# A minibinder against an RlpA-like protein

The surface this binder covered is a patchwork of helices, strands and loops, with exposed hydrophobic side chains among charged ones. It belongs to an RlpA-like protein containing a double-psi beta-barrel domain.

Target: MNVLATSFADPADVAAFKRCKAKGKSDMACFKVGDNGIGKWGHNTAQEHTPMCALPRDVWKKAGKKGGDKVRVWRDNRSVVGILGDTMPLTANIKNGAGIDLNPAFAKALGFKPPFLTPVNWEWYTDVN

Starting design, a 63-residue helical minibinder: MKEFTDEEAFDKFEDFLYQRYGYSLMRAKVYFKAFKKKYGPKAREIVQNGQEEIIIEFVKKVD

The binder's first helix lay along the target's Arg57 and Pro89, and its second against the target's Met28, Phe31 and Ile38. All structures and outcomes here were computed, with effects judged at the predicted interface, and none was measured. Every substitution was made in the binder and compared with the working design, the best up to that point.

## The two main helices

Trial 1 made Met26Ile in the second helix, where methionine packed against the target's Phe31 and Ile38. Predicted affinity fell. The model could not place the variant reliably, and isoleucine, which branches close to the backbone, may have fitted less easily than flexible methionine.

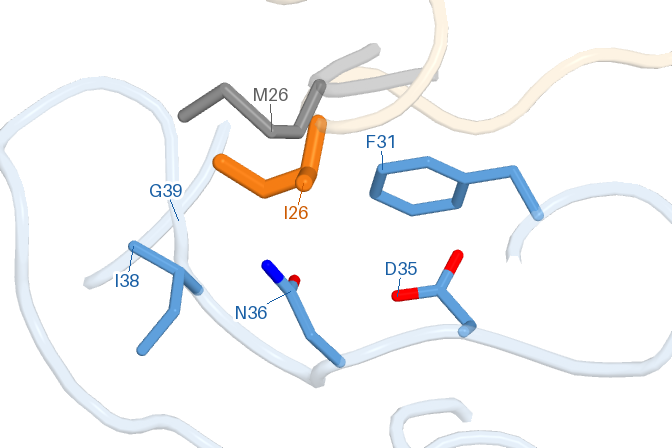
Met26Ile near the target's Phe31 and Ile38, with the old side chain gray, the new one orange and target residues blue. Only one of the repeated predictions is pictured each time, with dashes for its possible hydrogen bonds; the discussion ignores those that don't recur across predictions.

Trial 2, Tyr18Asp, replaced a first-helix ring that rested on the target's Pro89. The change was predicted to be neutral and was not kept. The variant's placement was uncertain, so this was weak evidence that the ring was dispensable.

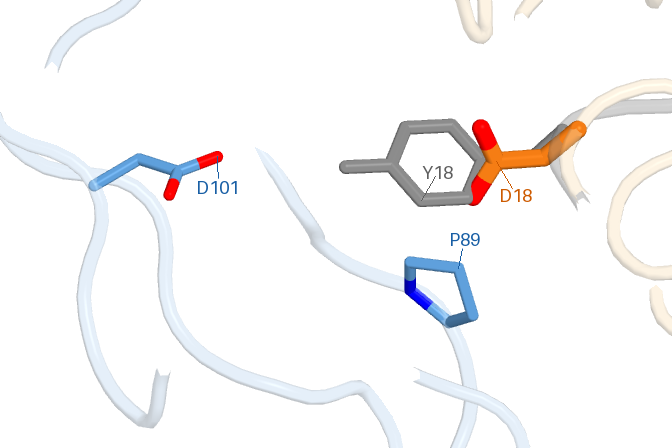
Tyr18Asp with the target's Pro89 and Asp101.

## The C-terminus and outlying positions

In trial 3, Asp63Asn altered the binder's terminal residue, which had a backbone hydrogen bond with the target's Lys32. Predicted affinity increased, and this became the working design. The bond persisted, so the contacts did not explain why removing a negative charge helped.

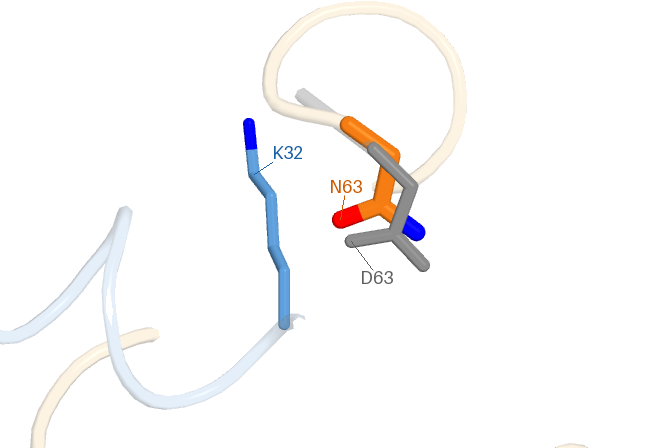
Asp63Asn beside the target's Lys32.

Trial 4 combined Glu7Gln/Lys29Tyr/Asn63Tyr. Glu7 had formed a salt bridge with the target's Lys61, Lys29 had grazed its Lys40, and Asn63 had the backbone bond to its Lys32. By the model, the variant was much less likely to bind, and no dependable arrangement emerged. The loss of a charge pair or the bulk of either tyrosine could have been responsible.

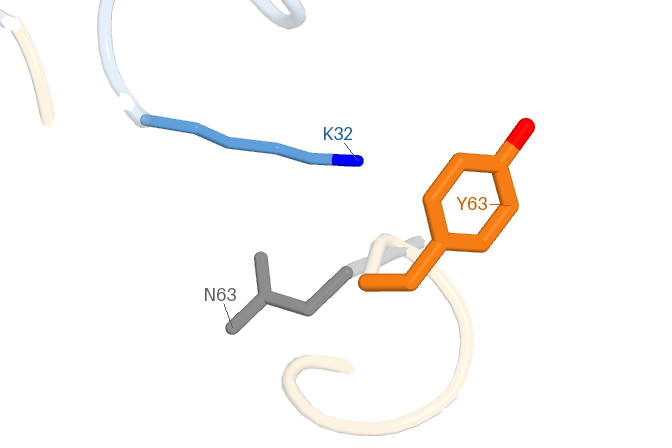
Asn63Tyr beside the target's Lys32.

## Around the target's Phe31

Trial 5 made Arg27His, where arginine both lay against the target's Phe31 and hydrogen-bonded to its backbone. The substitution was predicted to be deleterious. Histidine kept the packing but lost the bond, probably because it was too short to reach.

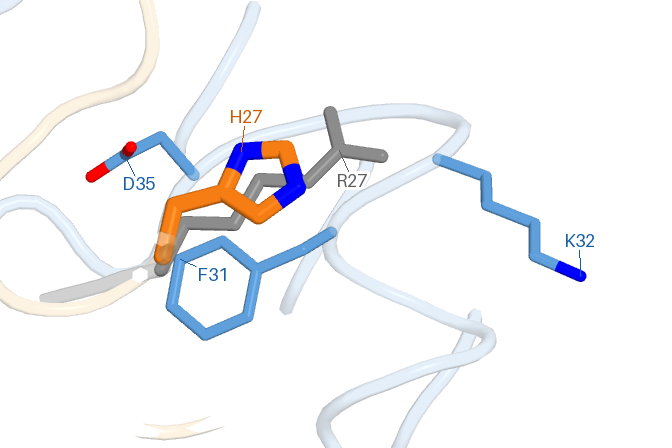
Arg27His with the target's Phe31, Lys32 and Asp35.

Ser24Val, in trial 6, changed a loop residue that hydrogen-bonded to the target's Asp35. Predicted affinity fell sharply, and the binder's position became uncertain. Valine has no hydroxyl to offer a carboxylate, which likely accounted for the loss.

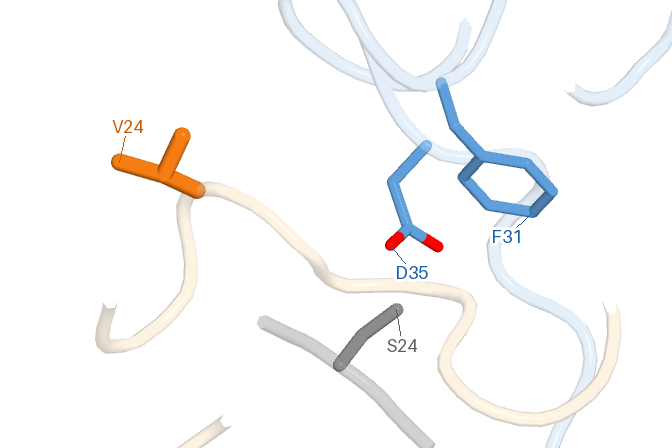
Ser24Val laid onto the earlier design's pose, near the target's Phe31 and Asp35.

Trial 7 introduced Asp6Glu/Val30Lys/Val62Tyr. Asp6 had no lasting contact, Val30 sat against the target's Met28 and Phe31, and Val62 had a backbone bond with its Lys32. The set was predicted to be strongly deleterious, with no trustworthy complex. Placing a charge on a hydrophobic patch was a plausible cause, although Val30Lys was never tested alone.

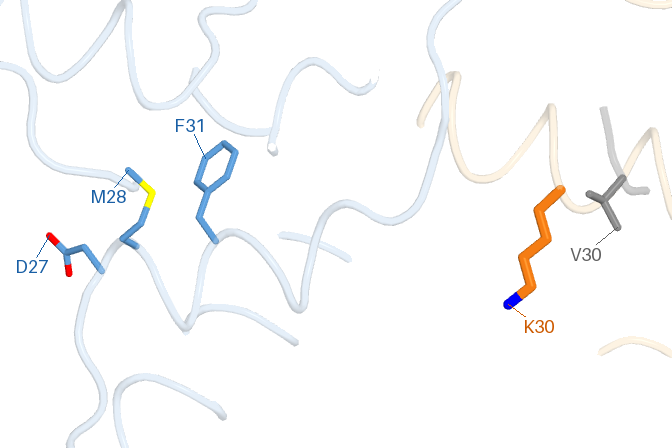
Val30Lys with the target's Asp27, Met28 and Phe31.

Trial 8 changed three neighbours with Leu25Ile/Met26Ile/Arg27Lys. Leu25 had leaned on the target's Lys40, Met26 on its Phe31 and Ile38, and Arg27 had bonded to and packed on its Phe31. Predicted affinity decreased greatly, and the model settled on no clear placement. Chemically conservative swaps can still change shape, though the cost could not be assigned to any one.

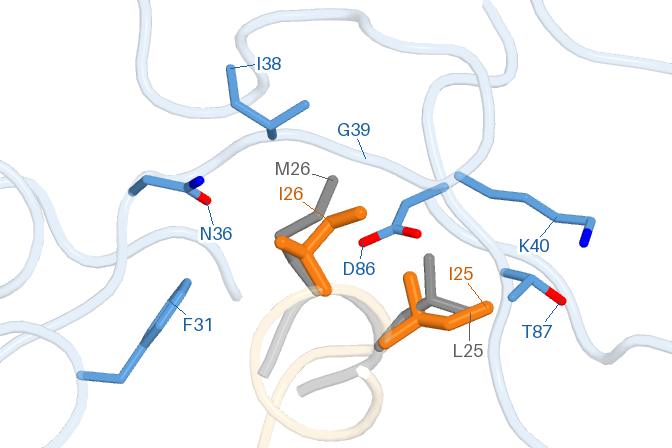
Leu25Ile and Met26Ile near the target's Phe31, Ile38, Lys40 and Thr87.

Trial 9 repeated Met26Ile alone, now alongside Asn63, again replacing the methionine on the target's Phe31 and Ile38. The model made this variant far less likely to bind and could not position it securely. This strengthened the inference that isoleucine's shape suited the site poorly.

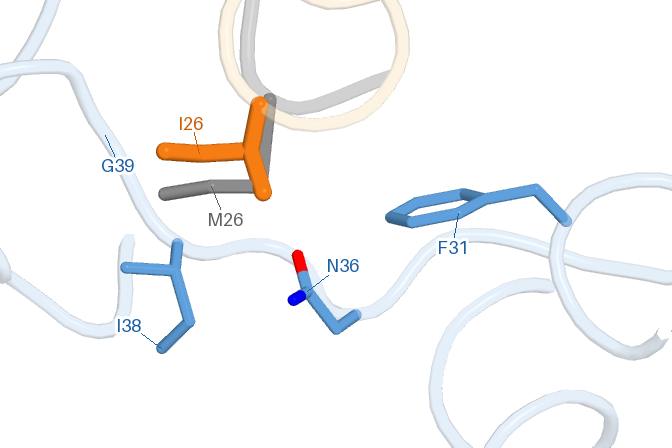
Met26Ile with the target's Phe31, Asn36, Ile38 and Gly39.

Trial 10, Met26Val/Arg27Tyr/Val30Tyr, replaced three residues touching the target's Phe31, of which Met26 also reached its Ile38 and Val30 its Met28. Predicted affinity fell steeply, leaving the binding geometry unresolved. A branched residue and two large rings may together have crowded this patch.

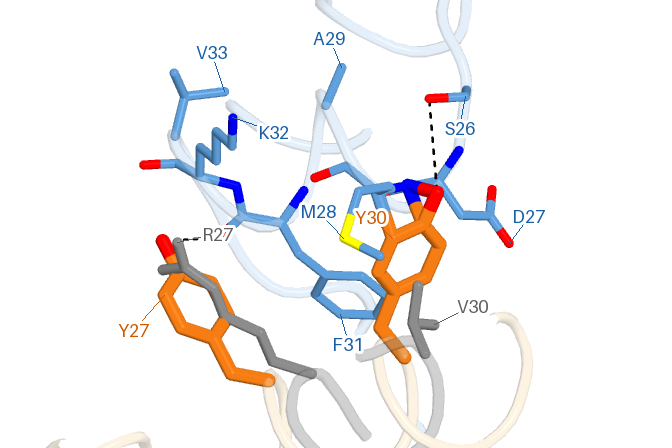
Arg27Tyr and Val30Tyr near the target's Met28, Phe31 and Lys32.

## The target's Lys32 and Ile38

Trial 11 made Asn63Ala at the terminal residue, whose backbone bonded to the target's Lys32. Predicted affinity decreased. Alanine retained that bond, as aspartate and asparagine had, so the contacts left the preference for asparagine unexplained.

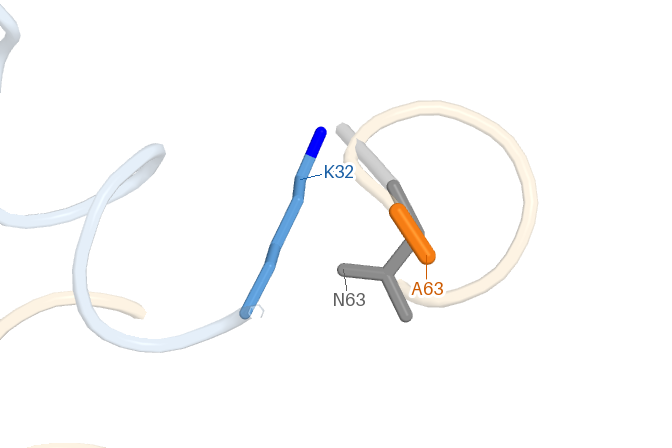
Asn63Ala beside the target's Lys32.

In trial 12, Met26Phe replaced the methionine lying against the target's Phe31 and Ile38 with a ring. It was predicted to be highly deleterious, and the modelled complex was unreliable. Hydrophobicity alone did not seem enough here, and a rigid ring may have lacked room.

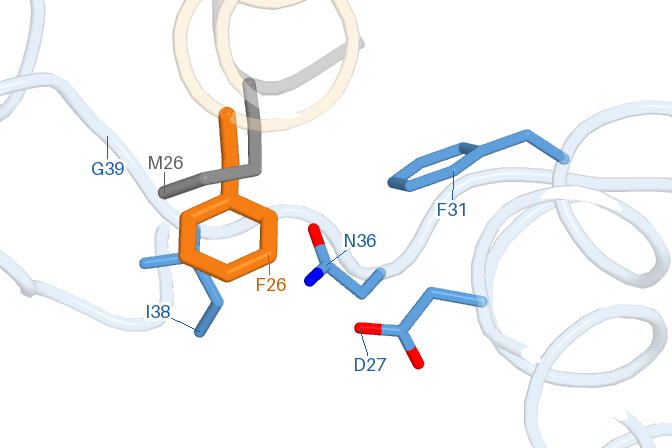
Met26Phe among the target's Phe31, Asn36, Ile38 and Gly39.

## The target's Pro89 and the second helix's partners

Trial 13 reversed a charge with Asp15Lys. The aspartate had a salt bridge to the target's Arg57, packing with its Pro89 and a hydrogen bond to its Asn93. By the model, the variant was less likely to bind. Lysine merely rested on Asn93, while the binder's Asp11 and Met26 lost their packing on Arg57 and Phe31, respectively. Repulsion from Arg57 may have shifted the binder.

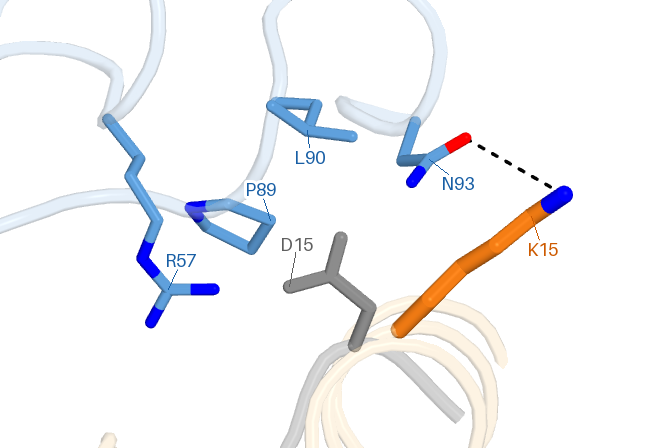
Asp15Lys with the target's Arg57, Pro89, Leu90 and Asn93.

Trial 14 combined Tyr18Gln/Met26Asn/Arg27Lys. Tyr18 had covered the target's Pro89, Met26 its Phe31 and Ile38, and Arg27 had packed against Phe31 and bonded to its backbone. Predicted affinity fell, with no convincing placement. Giving up two hydrophobic contacts at once may have been costly, but the individual effects were inseparable.

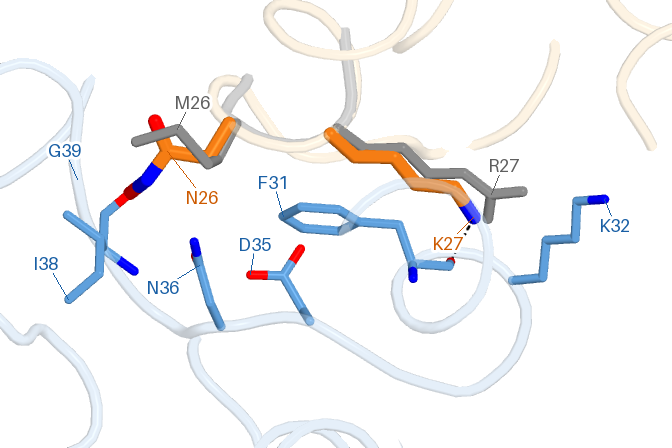
Met26Asn and Arg27Lys near the target's Phe31, Asp35, Ile38 and Gly39.

Trial 15 combined Glu14Phe/Tyr18Phe/Met26Asn. Glu14 had formed a salt bridge with the target's Arg57, Tyr18 had rested on its Pro89, and Met26 on its Phe31 and Ile38. Predicted affinity rose greatly, and all three were carried forward.

Phe14 packed against the target's Met88 and Pro89, and Phe18 stayed on Pro89. Asn26 touched the target's Ile38 and hydrogen-bonded to its backbone. The binder's Asp15 gained packing on the target's Asn93, while Gln19 and Asn63 lost their backbone bonds with the target's Lys95 and Lys32. The rings plausibly buried hydrophobic surface while the small amide satisfied an exposed backbone group. No single substitution could take the credit, and Asn26 had also appeared in trial 14, so its value may have depended on its companions.

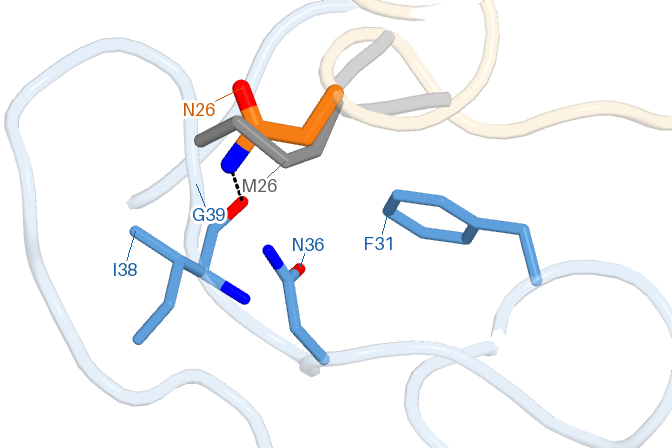
Met26Asn with the target's Phe31, Asn36, Ile38 and Gly39.

Trial 16 made Arg27Lys alone, where arginine still packed on the target's Phe31 and bonded to its backbone. It was predicted to be beneficial and joined the working design. Lysine kept both interactions. Elsewhere, Phe14 reached the target's Thr87, Phe18 its Met88, and Gln19 bonded to the backbone of its Lys95. A slimmer side chain with enough reach may have let the binder settle closer, although the same substitution had not rescued the combinations in trials 8 and 14.

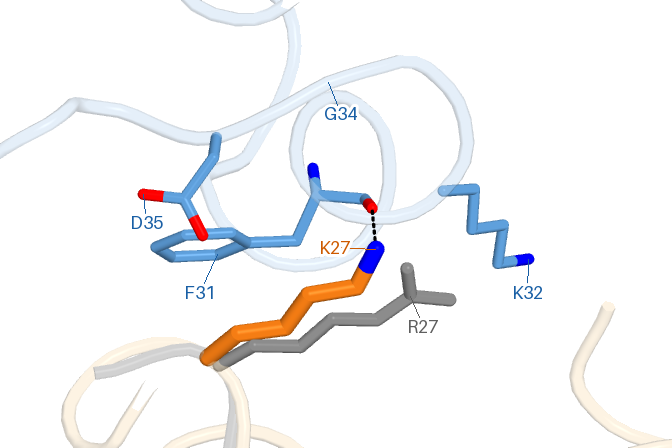
Arg27Lys with the target's Phe31, Lys32, Gly34 and Asp35.

## Helix positions beside the interface

Trial 17, Leu17Met, changed a first-helix residue with no persistent target contact. Predicted affinity was essentially unchanged, and leucine stayed. Methionine found no steady partner either, which probably explained the indifference.

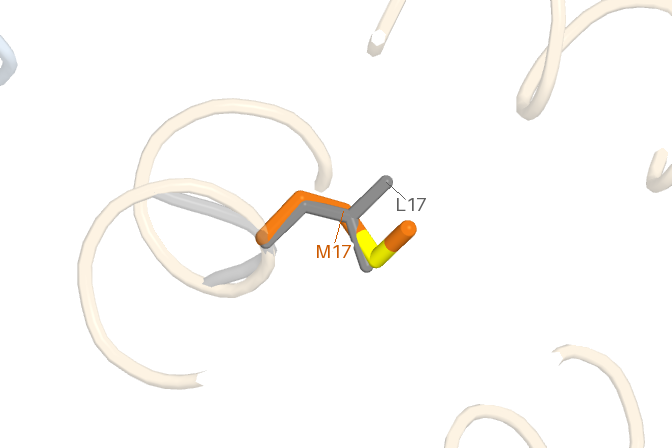
Leu17Met, with no target residue close enough to be drawn.

Trial 18 made Lys38Tyr in the second helix, where the binder's lysine had no stable contact with the target. The substitution was predicted to be neutral and was not adopted. Tyrosine likewise made none, suggesting that a ring adds little without a surface to cover.

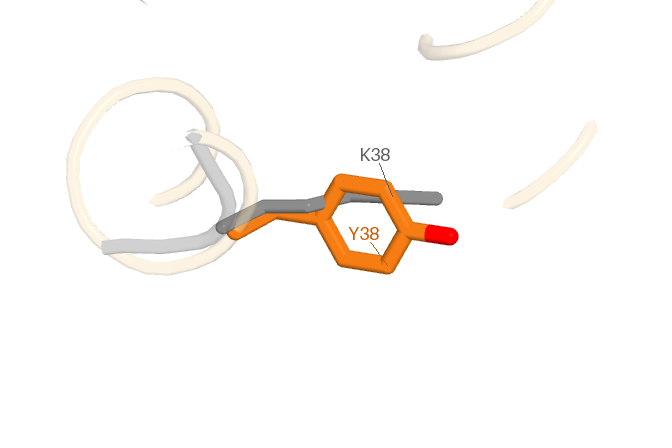
Lys38Tyr, with no target residue near enough to be shown.

## The whole interface

The best design came from trial 16 and carried Glu14Phe/Tyr18Phe/Met26Asn/Arg27Lys/Asp63Asn. Its interface was modelled with confidence, and its predicted affinity was far above that of the start.

Final design: MKEFTDEEAFDKFFDFLFQRYGYSLNKAKVYFKAFKKKYGPKAREIVQNGQEEIIIEFVKKVN

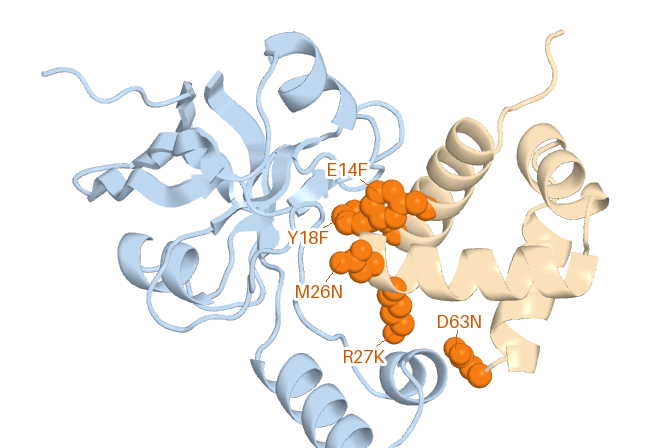
The final complex, with the target pale blue, the binder pale orange and side chains that differ from the start as orange spheres.

On the binder's first helix, the predictions favored phenylalanines at 14 and 18 over the target's Met88 and Pro89, a gain seen only together with Asn26. Beside them, acidic Asp11 and Asp15 paired with the target's Arg57, and Asp15 also bonded to the target's Asn93 and Leu90 backbone.

Around the second helix, they favored a small hydrogen-bonding serine at 24 for the target's Asp35, and a long, slender lysine at 27 for its Phe31. Asn26 met the backbone of the target's Ile38 and Gly39, while the binder's Val30, Tyr31 and Val62 covered the target's Met28. Asparagine was preferred at 63 for reasons that remained unclear.

The predictions argued against lysine at 15, valine at 24, isoleucine or phenylalanine at 26, and histidine at 27. Charge or bulk at 30 looked risky too, though it was tried only in combinations.